Researcher: A phenylalanine juts from a helix beside the hydrophobic sheet of our target, the ribonuclease P protein component from Ignavibacteria.

The target sequence is: MKRFSFGKNERIKEKKLFEELYTSGKVSISNNKKIKAVHFLIESADVVFPKVAVAVSKKAGNAFWRNRIKRLLREAYRLNKLPVSSFCIEKKKQLFIVFSPFLLNQKDHKTIGLLDIMPGVQEILSAIIRNDEK

The starting minibinder, 66 residues long, is: SKEEIIEEFLDDTIDTDDEDEAFILFVMLYKFIDGDEEKTKELLKKIGKKNPERAEKFKKALKAFQ

Backbone model:
């Protein structure tokens, strides 16, 4: 059985993840349509890091290209995680989010870099902060 | 258009090798259509034409989460 890799501090049970995504998940697509995501927030008594995973369709490119996208998505999150982590601490909420490319593929983006990925990731994370309320 | 977005989500869901990743992508699609029962049934039928086993797993998962 394959499990999502969130790191040791971010590990969750697979069954709880799927149930919460179905029950509470919210889908987002970045304005440039390169990034999509699904996320949920739950109440947490303890301060915890957001839990992040990536999913990439086989049609997006060959294995090397897809692994690079996964790496870039994780890097874009890492470089932009401070505001959303601070939000989670302040609001006592645990964030779970899965990022995926949407209209981003090897055919149209043979050479791909962080600048292709980061704007969409930033947009989605910022929207989560703005839209939690209210 | 909304229909073009749905078809792209559907293609992603069908063309993903990892079953857990495919289910996540399907949940994205399911939430994008607000869980519409008729549309979900239609999309599962389209998935089933390409991958009957995957479509059955998704059906069972949605039923279990009711």
């Amino acid at each position: 059985m394959k499990r999502f890799s969130f790191g040791k501090n971010e590990r969750i049970k697979e069954k709880k993840l799927f149930e919460e995504l179905y029950t509470s998940g919210k889908v987002s697509i970045s304005n440039n349509k390169k990034i999509k995501a699904v996320h949920f927030l739950i109440e947490s008594a303890d301060v915890v890091f957001p839990k992040v995973a990536v999913a990439v369709s086989k049609k997006a490119g060959n294995a090397f290209w897809r692994n690079r996208i996964k790496r870039l998505l994780r890097e874009a999150y890492r470089l932009n995680k401070l505001p959303v982590s601070s939000f989670c601490i302040e609001k006592k909420k645990q964030l779970f989010i899965v990022f995926s490319p949407f209209l981003l593929n090897q055919k149209d983006h043979k050479t791909i870099g962080l600048l292709d990925i980061m704007p969409g990731v930033q947009e989605i994370l910022s929207a989560i902060i703005r839209n939690d309320e209210k | 258009s909304k229909e073009e977005i749905i078809e792209e989500f559907l293609d992603d869901t069908i063309d993903t090798d990892d079953e857990d990743e495919a289910f996540i992508l399907f949940v994205m699609l399911y939430k994008f259509i607000d869980g519409d029962e008729e549309k979900t049934k239609e999309l599962l039928k389209k998935i089933g034409k390409k991958n009957p086993e995957r479509a059955e797993k998704f059906k069972k998962a949605l039923k279990a989460f009711q």

How do they meet?

Modeller: That phenylalanine is target F18, and binder helices 2 and 4 gather around it and nearby Y22. Helix 2 also crosses the sheet, while helix 1 reaches target K36, K59 and F102. The structures and binding outcomes here are a model's in silico predictions, with nothing measured.

Researcher: Taking the start as our reference, what does E21D do?

Modeller: Binder E21, in helix 2, rests against target A55 and forms a salt bridge with K70. The variant is predicted to bind far better and becomes the reference. D21 still touches A55 but pairs with target R3, so the shorter side chain probably puts the same charge in a more favorable spot.

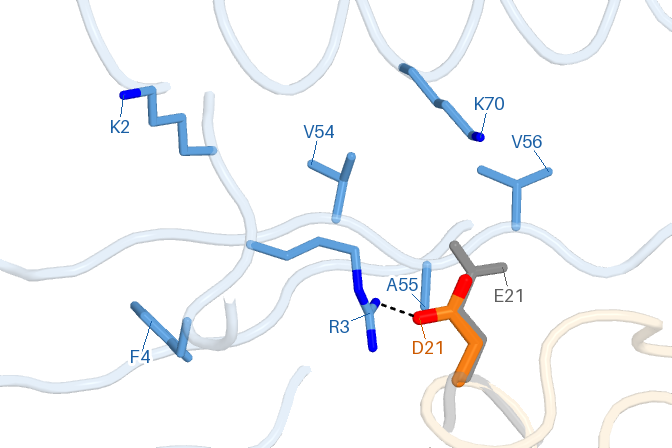
E21D near target R3, A55 and K70, with the old side chain gray, the new one orange and target residues blue. Throughout, dashed lines are the polar contacts of just the one model drawn; the discussion ignores those that don't recur across predictions.

Researcher: What about F65W, in helix 4?

Modeller: Binder F65 lies against target F18, E19 and Y22. With tryptophan, predicted binding is worse, so F65 stays. The larger ring touches the same residues, which leaves the loss unexplained.

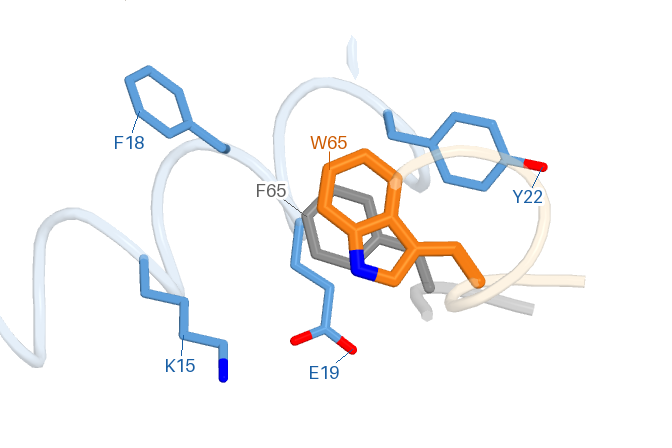
F65W beside target F18, E19 and Y22.

Researcher: And adding a hydroxyl with F23Y?

Modeller: Binder F23, in helix 2, leans on target F18. This variant is predicted to bind worse and is set aside. Y23 keeps that contact and adds a hydrogen bond to the F18 backbone. Perhaps the bond does not repay the cost of taking the hydroxyl out of water.

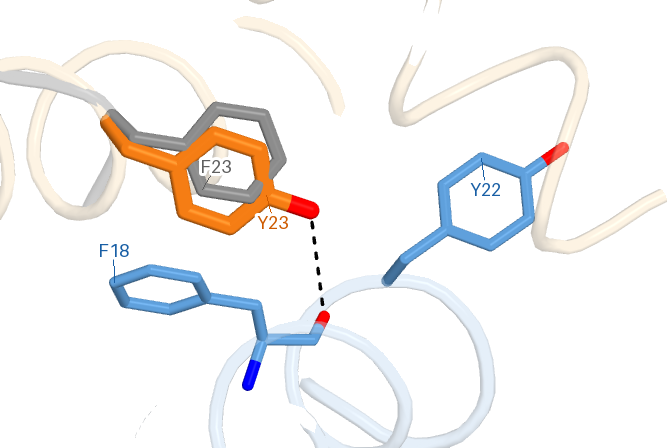
F23Y with target F18 and Y22.

Researcher: What happens with D21Y and F23L together?

Modeller: Binder D21 pairs with target R3 and touches A55, while binder F23 meets target F18. The pair is predicted to bind worse, and neither mutation is kept. Y21 touches target A55 and V98 without the salt bridge, and L23 only grazes target L17. The binder also shifts, drawing its F9 away from target I29 and F102. Losing either the charge pair or the aromatic contact could be responsible.

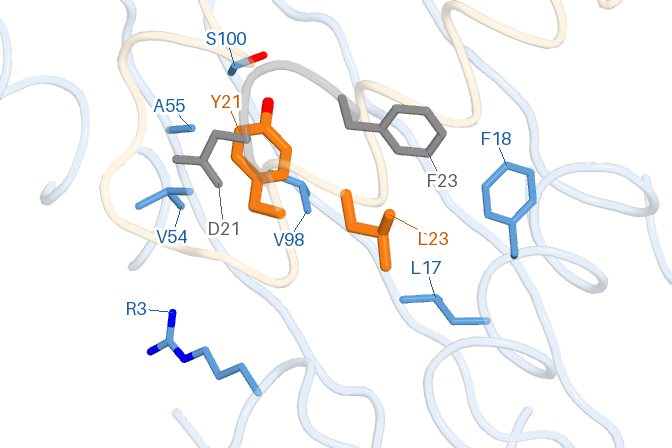
D21Y and F23L among target R3, L17, F18, A55 and V98.

Researcher: How does F65Y compare with the reference?

Modeller: It alters the binder ring that sits against target F18, E19 and Y22. The prediction is worse binding, so phenylalanine remains. Y65 has the same neighbors, and the contacts offer no clear reason.

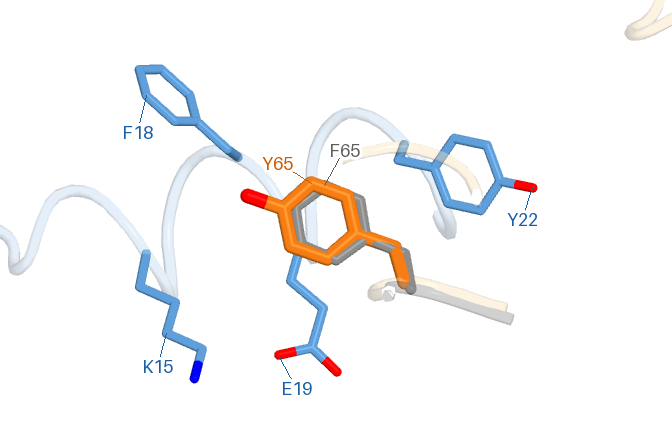
F65Y beside target F18, E19 and Y22.

Researcher: What about F9I with I24L?

Modeller: Binder F9, in helix 1, spreads over target V27, I29, K36 and F102. Binder I24, in helix 2, touches target F18 and V98. Together the mutations are predicted to bind far better, and both enter the reference.

The binder settles into a different position, with I9 on target V27 and L24 against target L21, F40 and F96. Binder E8 switches its salt bridge from target K59 to K36, and binder D11 pairs with K59. The reshaped hydrophobic side chains may seat the helices better on the sheet, though neither mutation can be credited alone.

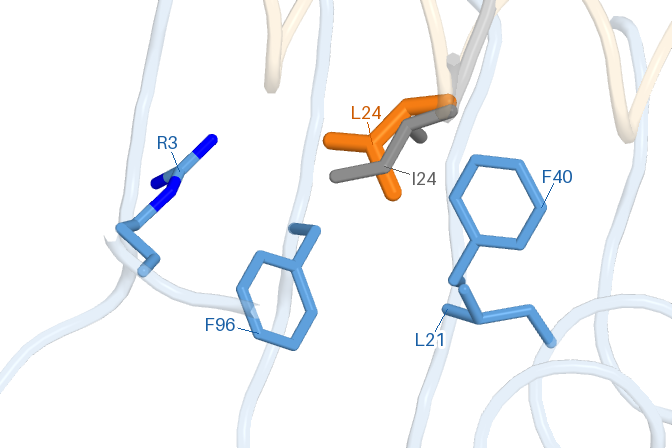
I24L near target L21, F40 and F96, with the old binder superimposed on the new pose.

Researcher: And L25V with Y30M, both in helix 2?

Modeller: In the new reference, binder L25 covers target V38 and V98, and binder Y30 meets target F18 and Y22. Predicted binding is far worse, so both mutations are dropped. V25 reaches only V98, and M30 only F18. Thinner packing on the sheet, the helix or both probably outweighs gains elsewhere, including a salt bridge from binder D17 to target K70.

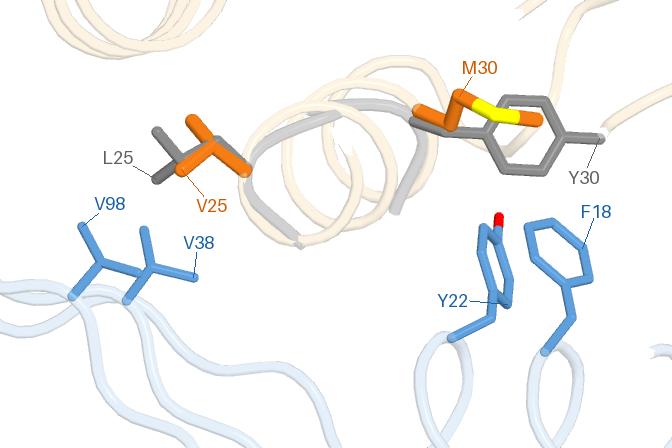
L25V and Y30M with target F18, Y22, V38 and V98.

Researcher: What does I9E do?

Modeller: Binder I9 rests on target V27. The variant is predicted to bind far worse, and I9 stays. No reliable arrangement of the complex emerges, so there are no new contacts to describe. A likely cause is the cost of pressing a charge against a hydrophobic strand.

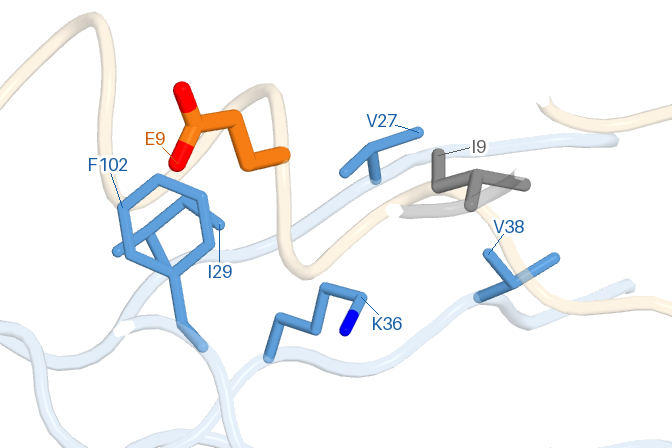
I9E superimposed on the reference pose, near target V27, I29, K36 and V38.

Researcher: How about T16L combined with Y30F?

Modeller: Binder T16, in a loop, just brushes target A55, while binder Y30 lies against target F18 and Y22. This combination is expected to bind far worse and is not carried forward. The binder cannot be placed with confidence, so contacts cannot tell us whether the greasier loop, the missing hydroxyl or both are at fault.

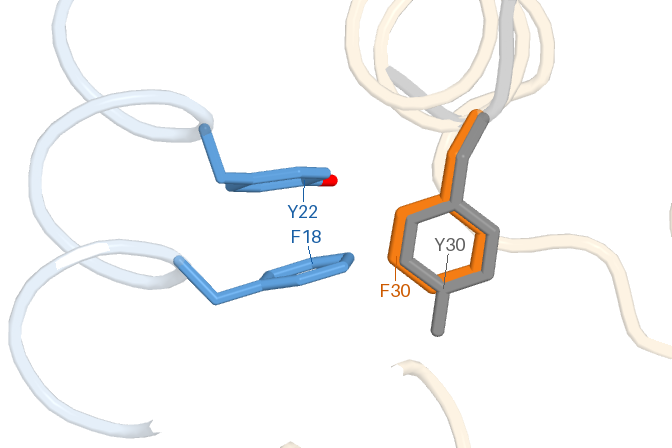
Y30F near target F18 and Y22, with the variant superimposed on the reference pose.

Researcher: What about E8S, in helix 1?

Modeller: Binder E8 touches target F102 and forms a salt bridge with K36. With serine the design is predicted to bind better, and it becomes the reference. S8 touches both residues and hydrogen bonds to K36. A small polar side chain may satisfy this lysine at less cost than holding a long, flexible glutamate in place.

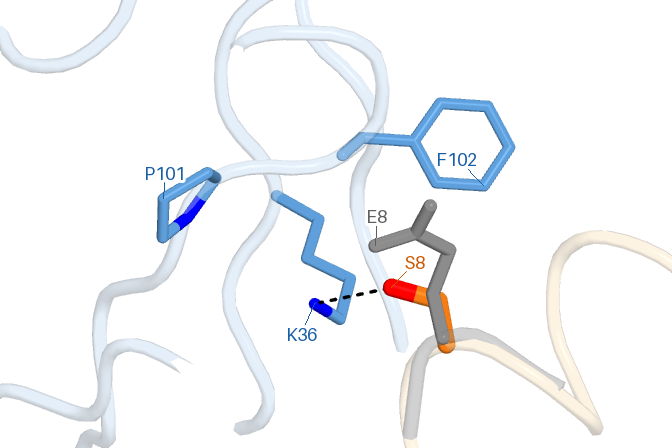
E8S beside target K36, P101 and F102.

Researcher: And K57V?

Modeller: Binder K57, in helix 4, has no lasting contact with the target. Predicted binding is about the same, and the reference stands. Valine makes no lasting contact either, which probably explains the indifference.

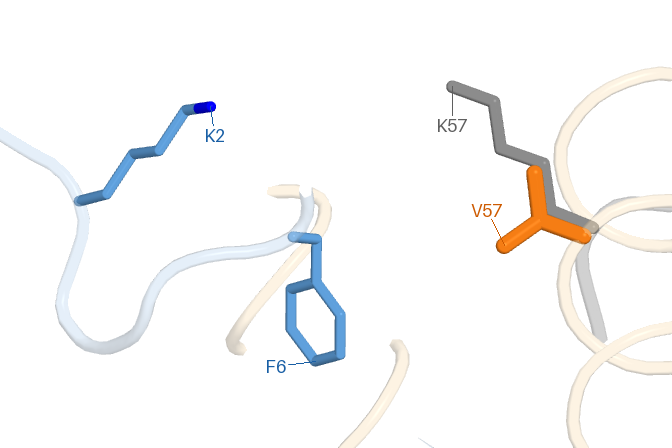
K57V with target K2 and F6.

Researcher: What happens when L62A shortens a side chain in that helix?

Modeller: Binder L62 touches target F18. The variant is predicted to bind about as well, and leucine is retained. A62 only skims F18, suggesting that this contact adds little while other binder residues surround the ring.

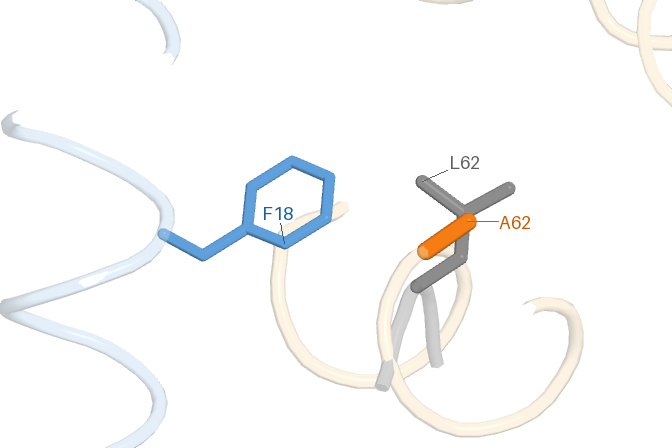
L62A next to target F18.

Researcher: How does F65Y fare in the current reference?

Modeller: Binder F65 now touches target F18 and E19, but no longer Y22. This time predicted binding is essentially unchanged, and F65 stays. Y65 keeps both contacts. The same mutation was unfavorable before the binder shifted, so its cost seems to depend on how the ring is seated.

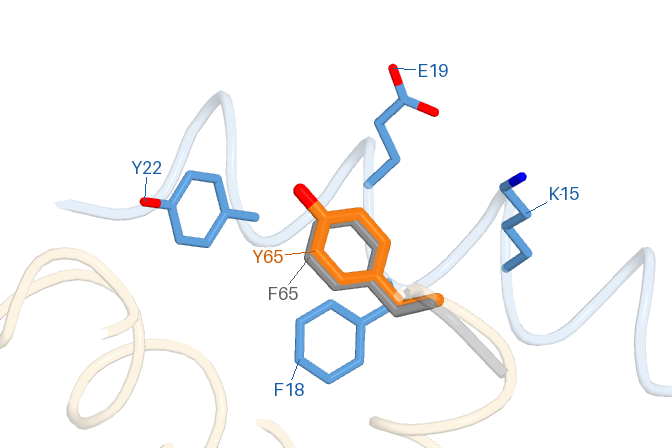
F65Y with target K15, F18, E19 and Y22.

Researcher: What about its neighbor, with A64K?

Modeller: Binder A64 makes glancing contact with target K15. The predictions show no real change in binding, so alanine remains. K64 forms a salt bridge with target E14 but also approaches the positive charge of target R11, and the attraction and repulsion may cancel.

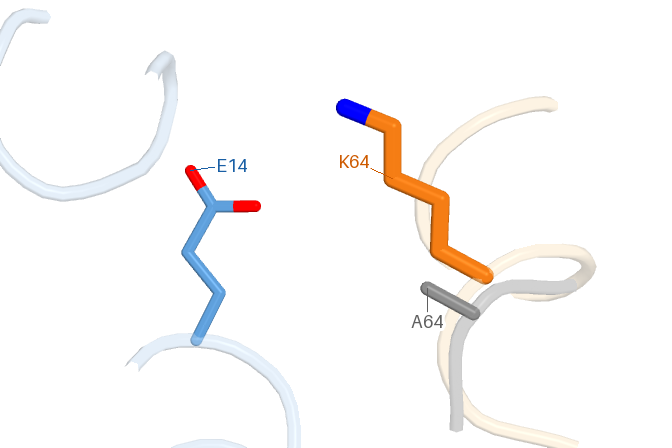
A64K beside target E14.

Researcher: Back in helix 2, what does F23T do?

Modeller: Binder F23 now lies against target F18 and L21. The variant is predicted to bind much like the reference and is not adopted. T23 touches target F4 instead, which may compensate. The earlier losses involving this position come from a different binding arrangement, and the present one seems not to need the ring.

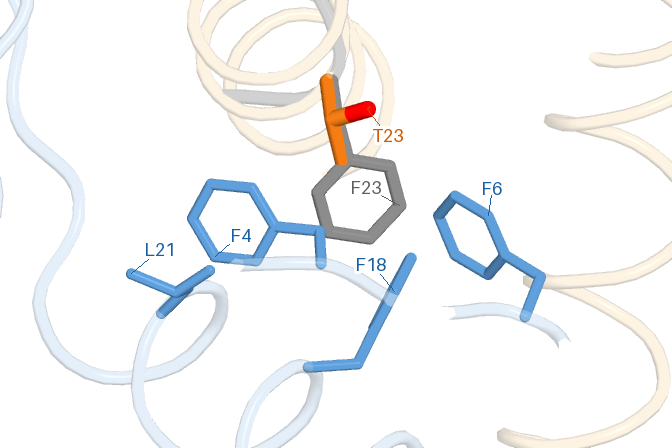
F23T among target F4, F18 and L21.

Researcher: And removing a charge with D20S?

Modeller: Binder D20, early in helix 2, touches target F4. Predicted binding holds about level, and D20 stays. S20 has no persistent target contact, so the aspartate's contact with that ring probably contributes little.

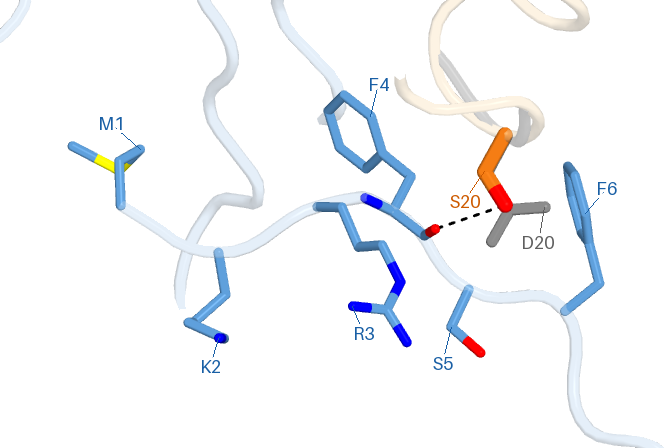
D20S near target K2, R3 and F4.

Researcher: What about L24S together with F65Y?

Modeller: Binder L24 sits against target L21, F40 and F96, and binder F65 against target F18 and E19. The pair is predicted to bind about the same, leaving the reference as it is. S24 keeps L21 and F40 but loses F96, while Y65 adds a hydrogen bond to E19. That bond might offset the lost packing, or leucine may simply be dispensable in this arrangement.

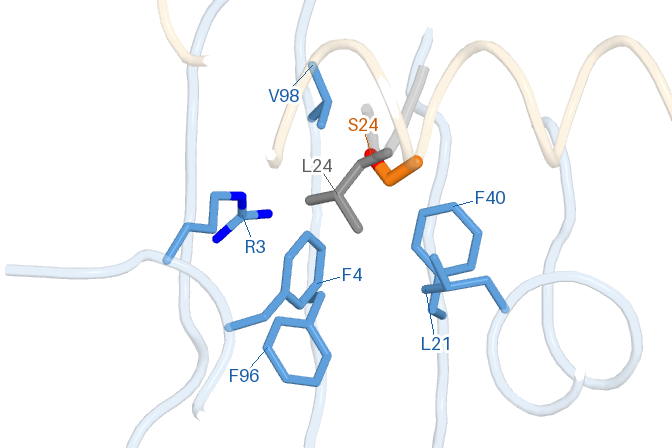
L24S with target L21, F40 and F96.

Researcher: How does D20G do?

Modeller: It removes the binder side chain that touches target F4. Modelled binding is about the same, and the mutation is not kept. G20 scarcely reaches F4. Glycine often destabilizes helices, but that may matter less so near the start of one.

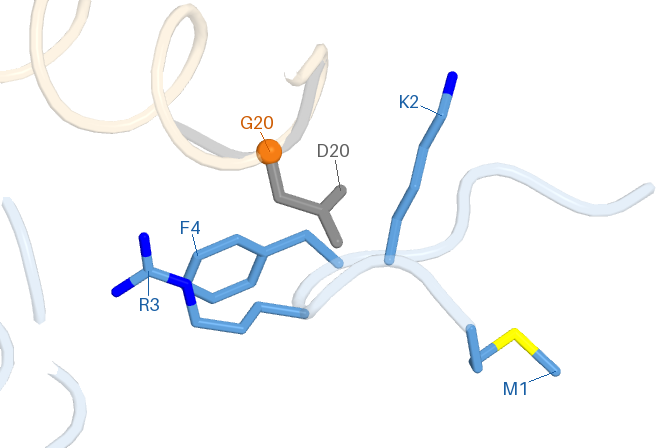
D20G near target M1, K2, R3 and F4.

Researcher: And D20A?

Modeller: It replaces the same binder aspartate beside target F4. This variant, too, is predicted to bind about as well as the reference, which is retained. A20 makes no stable target contact. With serine, glycine and alanine all tolerated, the position appears to need neither its charge nor its size.

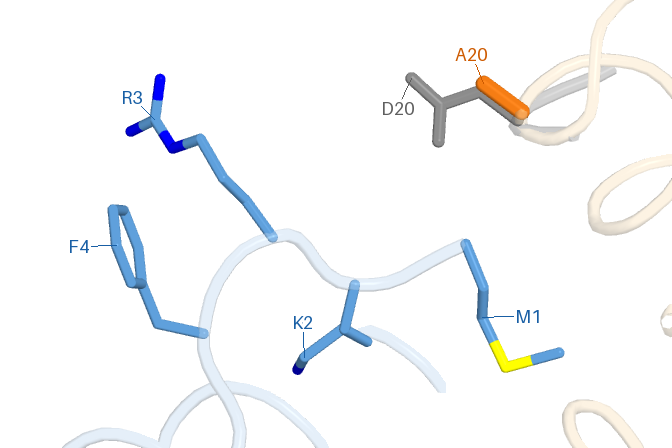
D20A near target M1, K2, R3 and F4.

Researcher: Which design comes out best overall?

Modeller: The one carrying E8S, F9I, E21D and I24L. It is predicted to bind far better than the start, and its interface is modelled with confidence.

Its sequence is: SKEEIIESILDDTIDTDDEDDAFLLFVMLYKFIDGDEEKTKELLKKIGKKNPERAEKFKKALKAFQ

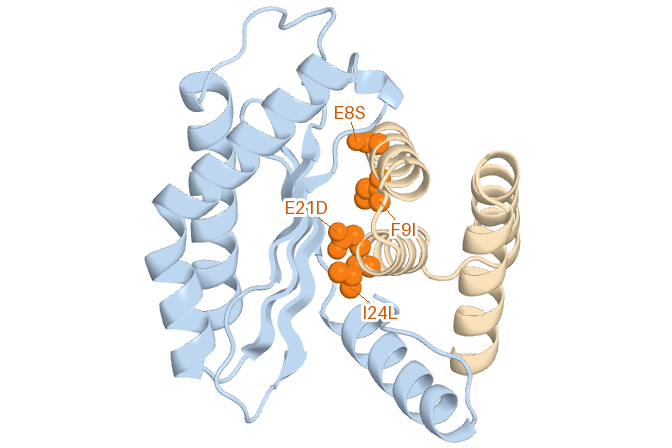
The whole final complex, with the target pale blue, the binder pale orange and side chains that differ from the start as orange spheres.

Researcher: So what does this target want from a binder?

Modeller: The predictions favor a hydrophobic center with polar partners for the lysines beside it. Binder I9, L25, M28 and F32 cover the sheet around target V27, V38 and V98, and binder L24 extends that cover to target F40 and F96. Binder V27, Y30 and F65 gather around target F18, while binder K31 hydrogen bonds to the backbone at the end of that target helix.

Along helix 1, the favored pattern is a small hydrogen-bonding serine at position 8 and an aspartate at 12 facing target K36, with the acidic E7 and D11 pairing with target K59. At binder position 21, aspartate is strongly preferred to glutamate in the starting arrangement, although its salt bridge is not among the final design's main contacts.

The predictions argue against a negative charge at binder position 9, and against the pairs L25V with Y30M, T16L with Y30F, and D21Y with F23L. Larger rings at binder positions 23 and 65 bring no predicted gain and sometimes a loss. Binder positions 20, 57, 62 and 64 tolerate the replacements tried, as do 23 and 24 once the binder has shifted, though serine at 24 appears only alongside F65Y.